Student: The target is an EFTu/EF1A C-terminal domain-containing translation elongation factor protein from Herpetosiphon, possibly just one domain of it. Its sequence is: MPIWIHFEFLWIPPHFGGHPNPPFETMMTLISWQKYGDSPNGEGRTIRWIEFDYDETTREGYARCQFLINTPLPQGWLEPGLLLELTFGNNRILAIGKIVEERNR

The starting design is a minibinder of 66 residues: MRLSEEELEELLEEERKEFVRRVFRRLFRGVPEEDREELYDFAPKIFLLVTGRADYEAVEELRREN

The two are predicted to dock like this:
């Protein structure tokens, strides 16, 4: 059974060191938890972008993604309000995110 | 050891603000000098997402640090 994650995000502009391209469908990004990054199992996880809304003007959006690997996460790691960094597996920040409840869309 | 709800909320808020500061510093190191002012103009959006508030005072604190 796939594990879903829902988050609001702010896509970092390229001239601030972000990625040159906007988010796109089927994109895979690494996420890291702000709260749990130094914890056991706190290494990043790869997610695949299934659906998202993104406003190019404000650079704000909402995404519904699936984990690439369906190994269960520790309890509480998908609670709304948790903060995320999104990367392509390097030190460059693509976006920051905040987990939210699934929107009805 | 037990914290009051108020003390816990204050710690969580400070943790969130520290996250924004850490993100900002990582971006700042990668930004060309000519774009740094735009980064300070962008920073309130980061606070807005993370803390729910476009915290201009916190942005001024970041400016003083750098």
């Amino acid at each position: 059974m796939p594990i879903w994650i829902h988050f609001e995000f702010l896509w970092i502009p390229p001239h601030f060191g972000g990625h040159p391209n906007p988010p796109f469908e089927t994109m895979m990004t690494l996420i890291s938890w702000q709260k749990y990054g130094d914890s056991p199992n706190g290494e990043g996880r790869t997610i695949r972008w299934i659906e998202f809304d993104y406003d190019e003007t404000t650079r704000e959006g909402y995404a519904r993604c699936q984990f690439l690997i369906n190994t269960p996460l520790p309890q509480g790691w998908l609670e709304p309000g948790l903060l995320l960094e999104l990367t392509f597996g390097n030190n460059r920040i693509l976006a920051i995110g905040k987990i939210v409840e699934e929107r009805n869309r | 050891m037990r914290l009051s709800e108020e003390e816990l909320e204050e710690l969580l808020e400070e943790e969130r603000k520290e996250f924004v500061r850490r993100v900002f510093r990582r971006l700042f190191r990668g930004v060309p000098e000519e774009d740094r002012e735009e980064l300070y103009d962008f920073a309130p959006k980061i606070f807005l997402l993370v803390t729910g508030r476009a915290d201009y005072e916190a942005v001024e604190e970041l400016r003083r640090e750098n």

How does it sit on the target?

Tutor: All structures and binding changes here are a computational model's predictions, not experimental observations. The binder lays two helices across the target's strands and adjoining loops. On helix 1, Phe19 rests against the target's Gln34, Leu83, Glu85 and Ile96, while Arg22 and Arg26 form salt bridges with that same glutamate. On helix 2, Phe42 meets the target's Leu10, Ile12, Pro13 and Phe16, and Leu49 lies across the strands, making a backbone hydrogen bond to target Lys98.

Student: With that as the parent sequence, what does F42E/K45H do?

Tutor: It is expected to reduce affinity greatly. Besides the aromatic contacts of Phe42, helix 2 gives up Lys45, which touches target Leu10, hydrogen-bonds to the target's Thr58 backbone and pairs with its Glu60. No reliable binding arrangement emerges. A charged glutamate probably suits the nonpolar patch poorly, but the two mutations cannot be judged separately.

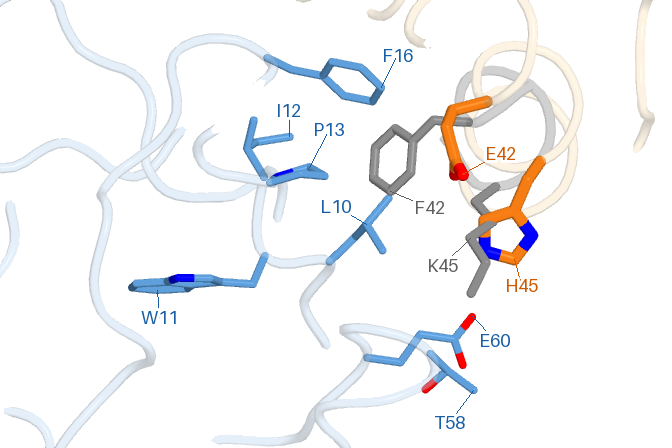
F42E/K45H, with old side chains in gray, new ones in orange and target residues, including Leu10, Phe16 and Glu60, in blue. Only one of the repeated predictions is pictured each time, with dashes for its possible hydrogen bonds; the text counts only contacts that most of the models share.

Student: What about K45S alone?

Tutor: This mutant ranks better and becomes the parent sequence. Ser45 still touches target Leu10 but loses the bonds to target Thr58 and Glu60. The binder's Asp35 and Leu49 also stop packing against target His15 and Lys98, respectively. These losses do not explain the gain, though they suggest that the lysine's salt bridge is dispensable.

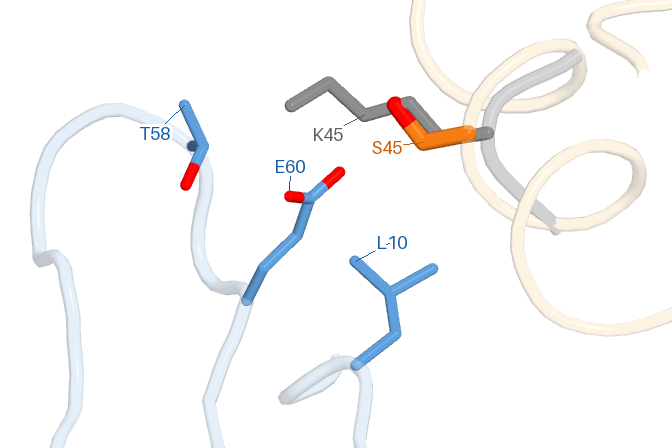
K45S beside target Leu10, Thr58 and Glu60.

Student: How does L39F fare?

Tutor: The predicted effect is strongly negative. Leu39, on helix 2, leans against Phe16 in a target loop, and with phenylalanine there the binder cannot be placed with confidence. Aromatic rings often pack well together, but this spot may lack room for a larger, more rigid side chain.

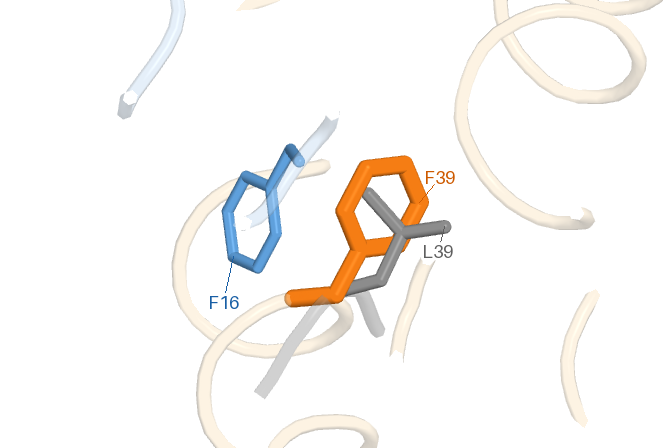
L39F beside target Phe16.

Student: And L39S, at the same position?

Tutor: It also ranks far worse, again without a dependable model of the complex. Serine is small and polar, so it probably cannot cover target Phe16 as leucine does. Together, these mutants suggest that the position needs both nonpolar character and a particular shape.

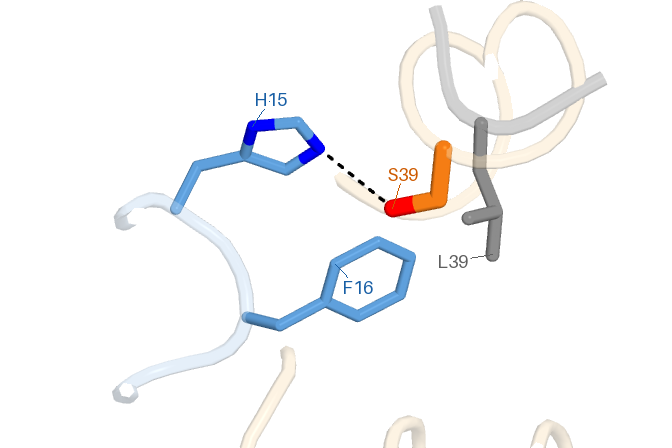
L39S near target His15 and Phe16.

Student: What happens with D35Y?

Tutor: Predicted affinity is essentially unchanged, so the parent sequence keeps Asp35. That helix 2 residue only grazes target Phe16, whereas tyrosine settles against target His15. An added contact at this loop need not bring an advantage.

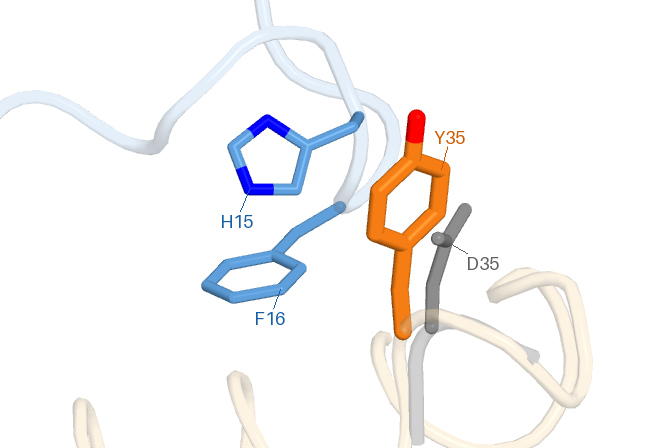
D35Y near target His15 and Phe16.

Student: What is the result of E14R/Y56P?

Tutor: The mutant ranks worse. Neither position 14 on helix 1 nor position 56 on helix 3 has a lasting contact with the target, before or after. Proline lacks the backbone hydrogen that helices use for bonding and might disturb the fold, although the charge reversal could also contribute.

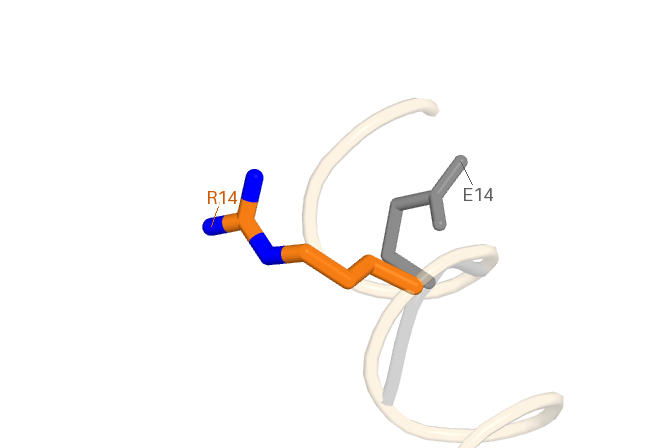
E14R, with no target residue close enough to be drawn.

Student: What does F19A do?

Tutor: It is expected to reduce affinity sharply. Phe19 on helix 1 spreads its ring over target Gln34, Leu83, Glu85 and Ile96, while alanine makes only a backbone hydrogen bond to Gln34. Elsewhere, binder Arg26 gains packing against target Glu85, and binder Leu49 trades target Gly97 for Lys98. Those adjustments apparently cannot replace the surface that the ring covers.

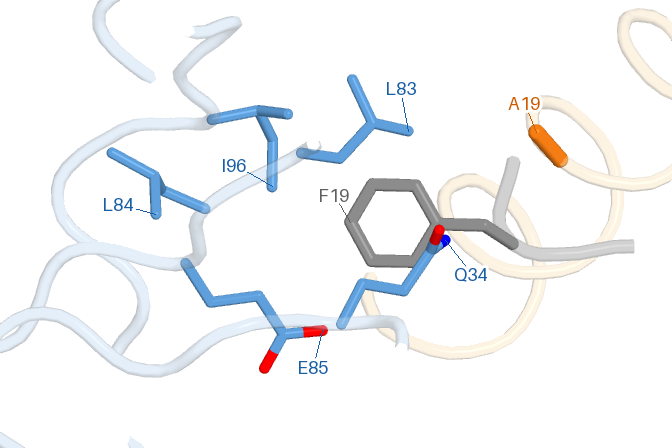
F19A among target Gln34, Leu83, Glu85 and Ile96.

Student: And V23M, one turn along that helix?

Tutor: Its predicted effect is large and negative. Val23 sits against Ile96 on a target strand, and the methionine mutant has no convincing bound position. Both side chains are nonpolar, so the likely difficulty is fitting a longer one where compact valine already reaches the target.

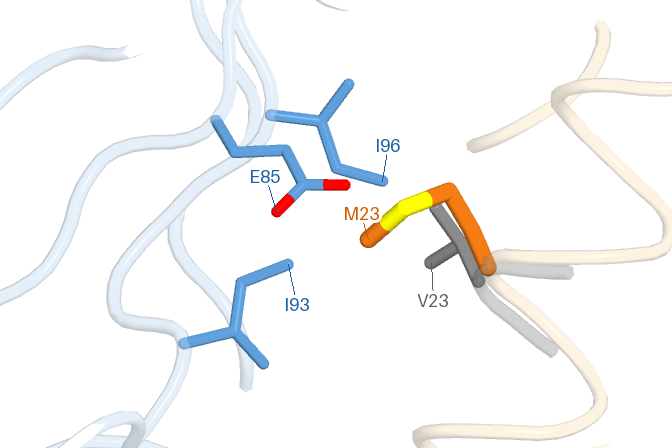
V23M near target Glu85, Ile93 and Ile96.

Student: How does I46Y compare with the parent sequence?

Tutor: It ranks much worse. Ile46 on helix 2 touches target Leu10, and tyrosine extends that reach to target Ile12 and Ile96. Binder Glu38 also gains packing against target His15. However, binder Phe42 loses its hold on target Leu10 and Ile12. The tyrosine seems to make its contacts at the expense of a more useful neighbour.

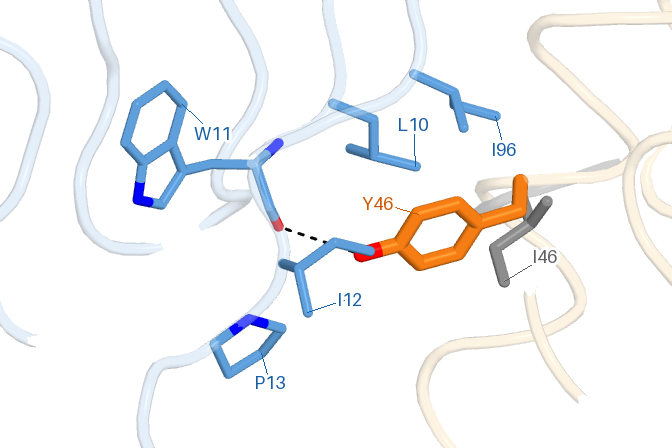
I46Y among target Leu10, Ile12 and Ile96.

Student: What about V31L?

Tutor: It is expected to enhance affinity, and it joins K45S in the parent sequence. Position 31 lies in the loop between the binder's first two helices, and both residues contact target Phe16. With the partner unchanged, the reason is uncertain, but the longer leucine may cover the ring more snugly.

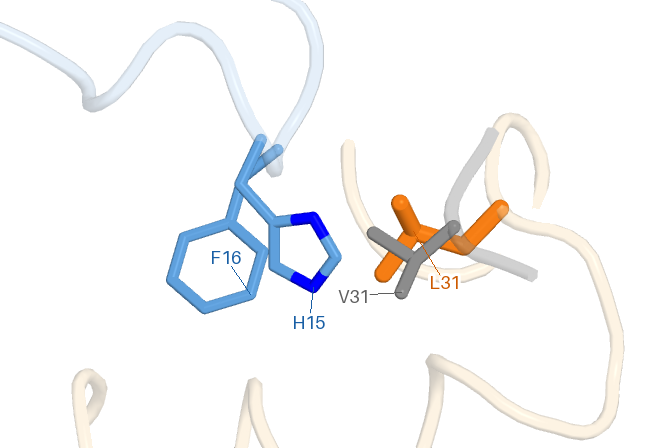
V31L near target His15 and Phe16.

Student: What comes of R22M/F42W?

Tutor: This mutant ranks far worse. In the current parent sequence, Arg22 on helix 1 just brushes target Gln34, while Phe42 on helix 2 fits against target Leu10, Ile12, Pro13 and Phe16. After the mutations, the binder's placement is uncertain. Tryptophan may be too bulky for that patch, but losing the arginine's charge could matter too.

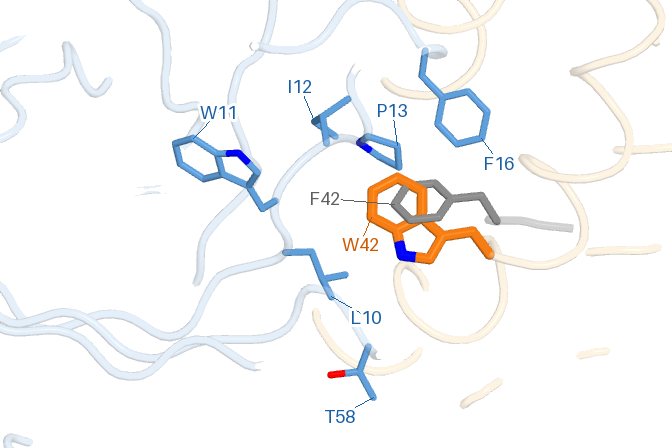
F42W among target Leu10, Ile12, Pro13 and Phe16.

Student: And F19L/R26S?

Tutor: The predicted effect is strongly negative, and no trustworthy complex results. Both positions are on helix 1. Leucine lacks the broad, flat face that Phe19 presents to target Leu83 and Ile96. Serine is probably too short to replace Arg26, which pairs with target Glu85, bonds to the target's Asn91 backbone and touches its Ile93. Either mutation, or both, could be responsible.

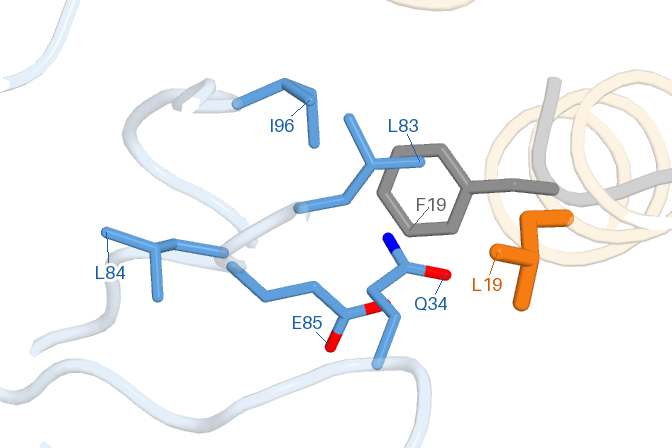
F19L among target Gln34, Leu83, Glu85 and Ile96.

Student: How does E15Y/L48K fare?

Tutor: The predicted effect is positive, and both mutations enter the parent sequence. On helix 1, Glu15 hardly reaches target Lys35, whereas Tyr15 lies against target Gln34, Lys35, Leu82 and Leu83 and hydrogen-bonds to the Leu83 backbone. A ring with a polar tip suits such a mixed surface. On helix 2, Leu48 only skims target Glu60, while Lys48 packs against it and forms a salt bridge.

Nearby, binder Phe19 adds target Leu84, binder Arg22 hydrogen-bonds to target Gln34, and binder Leu49 regains its packing with target Lys98, although binder Ile46 leaves target Leu10. Both mutations plausibly help, but neither can be credited alone.

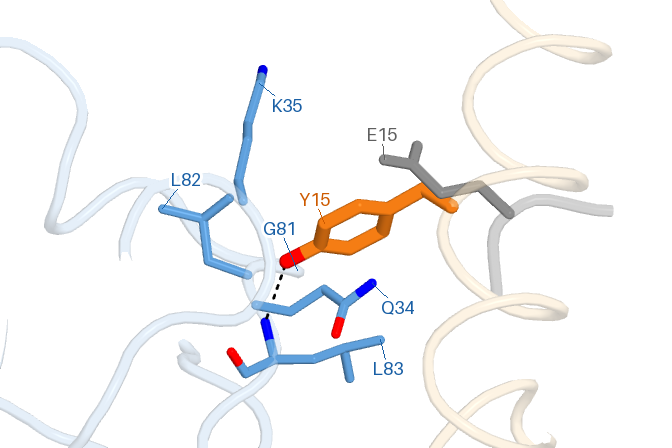
E15Y beside target Gln34, Lys35, Leu82 and Leu83.

Student: What does F19I/E38Q do?

Tutor: It is expected to reduce affinity greatly, leaving no well-defined binding mode. Branched isoleucine may be unable to follow the target strands as Phe19 does. On helix 2, Glu38 hydrogen-bonds to target His15 and rests against both it and target Phe16. Glutamine can still form hydrogen bonds but has no charge, and its share of the loss is unknown.

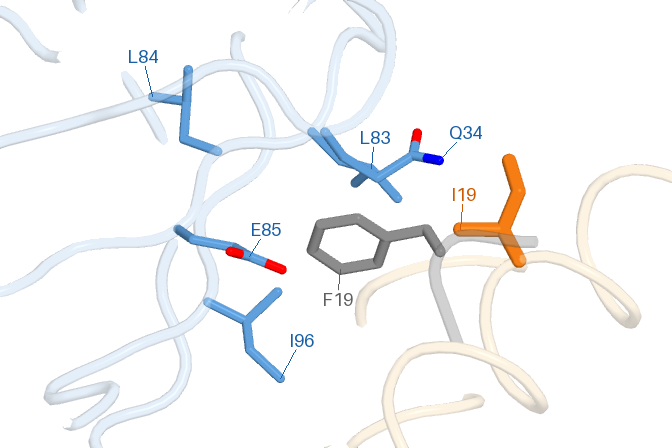
F19I among target Gln34, Leu83, Leu84, Glu85 and Ile96.

Student: And F19D by itself?

Tutor: It ranks far worse. Of the ring's target partners, Asp19 keeps only Leu83. Binder Tyr15 also loses its packing with target Gln34 and Leu82 and its bond to the Leu83 backbone, though binder Leu27 gains contact with target Ile93. As with alanine, the missing ring is the likely cause, perhaps compounded by a negative charge near target Glu85.

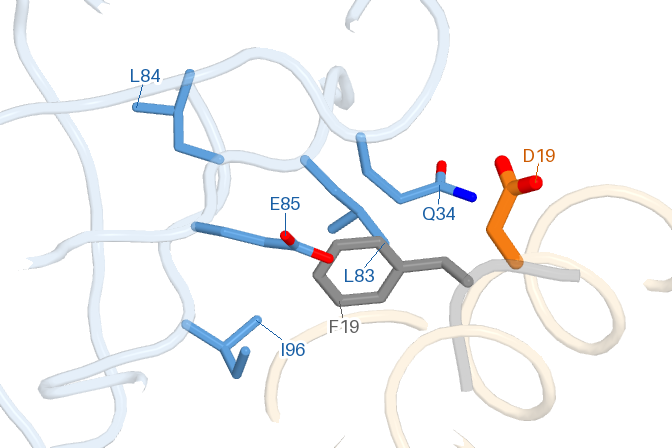
F19D among target Gln34, Leu83, Glu85 and Ile96.

Student: What about E5R?

Tutor: The predicted effect is neutral, and the parent sequence stays as it is. Neither glutamate nor arginine at this early helix 1 position engages the target consistently, which may be why reversing the charge matters so little.

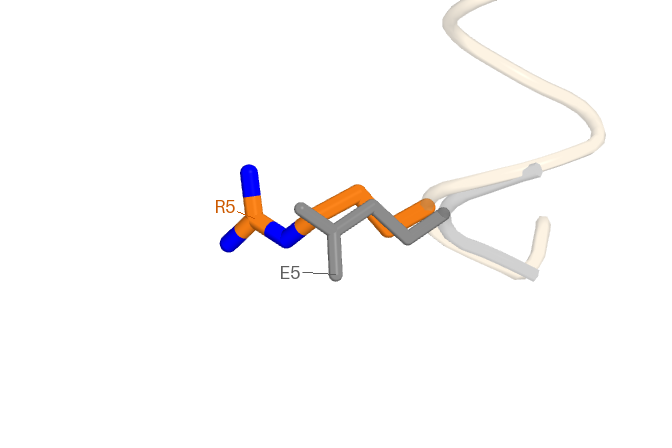
E5R, with no target residue near enough to be drawn.

Student: Which design is best overall?

Tutor: The one carrying E15Y/V31L/K45S/L48K. It ranks far better than the starting design, and its interface is predicted with confidence. Its sequence is: MRLSEEELEELLEEYRKEFVRRVFRRLFRGLPEEDREELYDFAPSIFKLVTGRADYEAVEELRREN

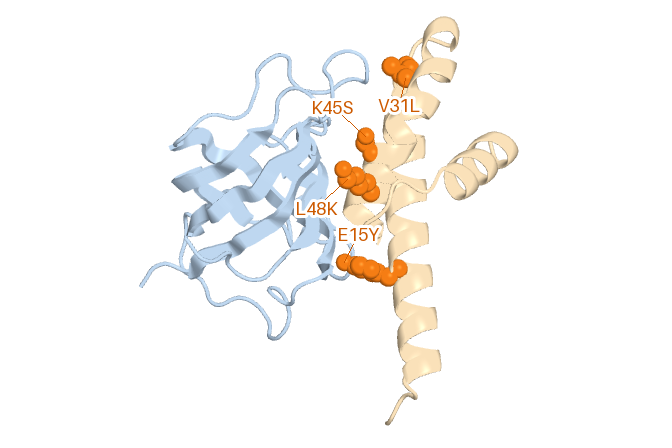
The whole final complex, with the target in pale blue, the binder in pale orange and the side chains that differ from the start as orange spheres.

Student: So what does this target want from a binder?

Tutor: The predictions favor an interface built around binder Phe19, over target Leu83 and Ile96, and binder Phe42, against target Leu10, Ile12, Pro13 and Phe16. The case for Phe19 is firmer, since Phe42 changes only alongside other mutations. Around these rings, they favor aliphatic side chains of fitting size: Val23 and Ile46 at target Ile96, and Leu31 and Leu39 at target Phe16.

At the edges, they favor a small serine at binder position 45 and, as a pair, Tyr15 by target Leu83 and Lys48 by target Glu60. The best design also retains Arg22 and Arg26 at target Glu85, Glu38 at target His15 and Leu49 across the strands, though none is tested alone.

They disfavor removing the ring at position 19, putting serine at 39, adding bulk at 23, 39 or 46 and, less certainly, placing proline in helix 3.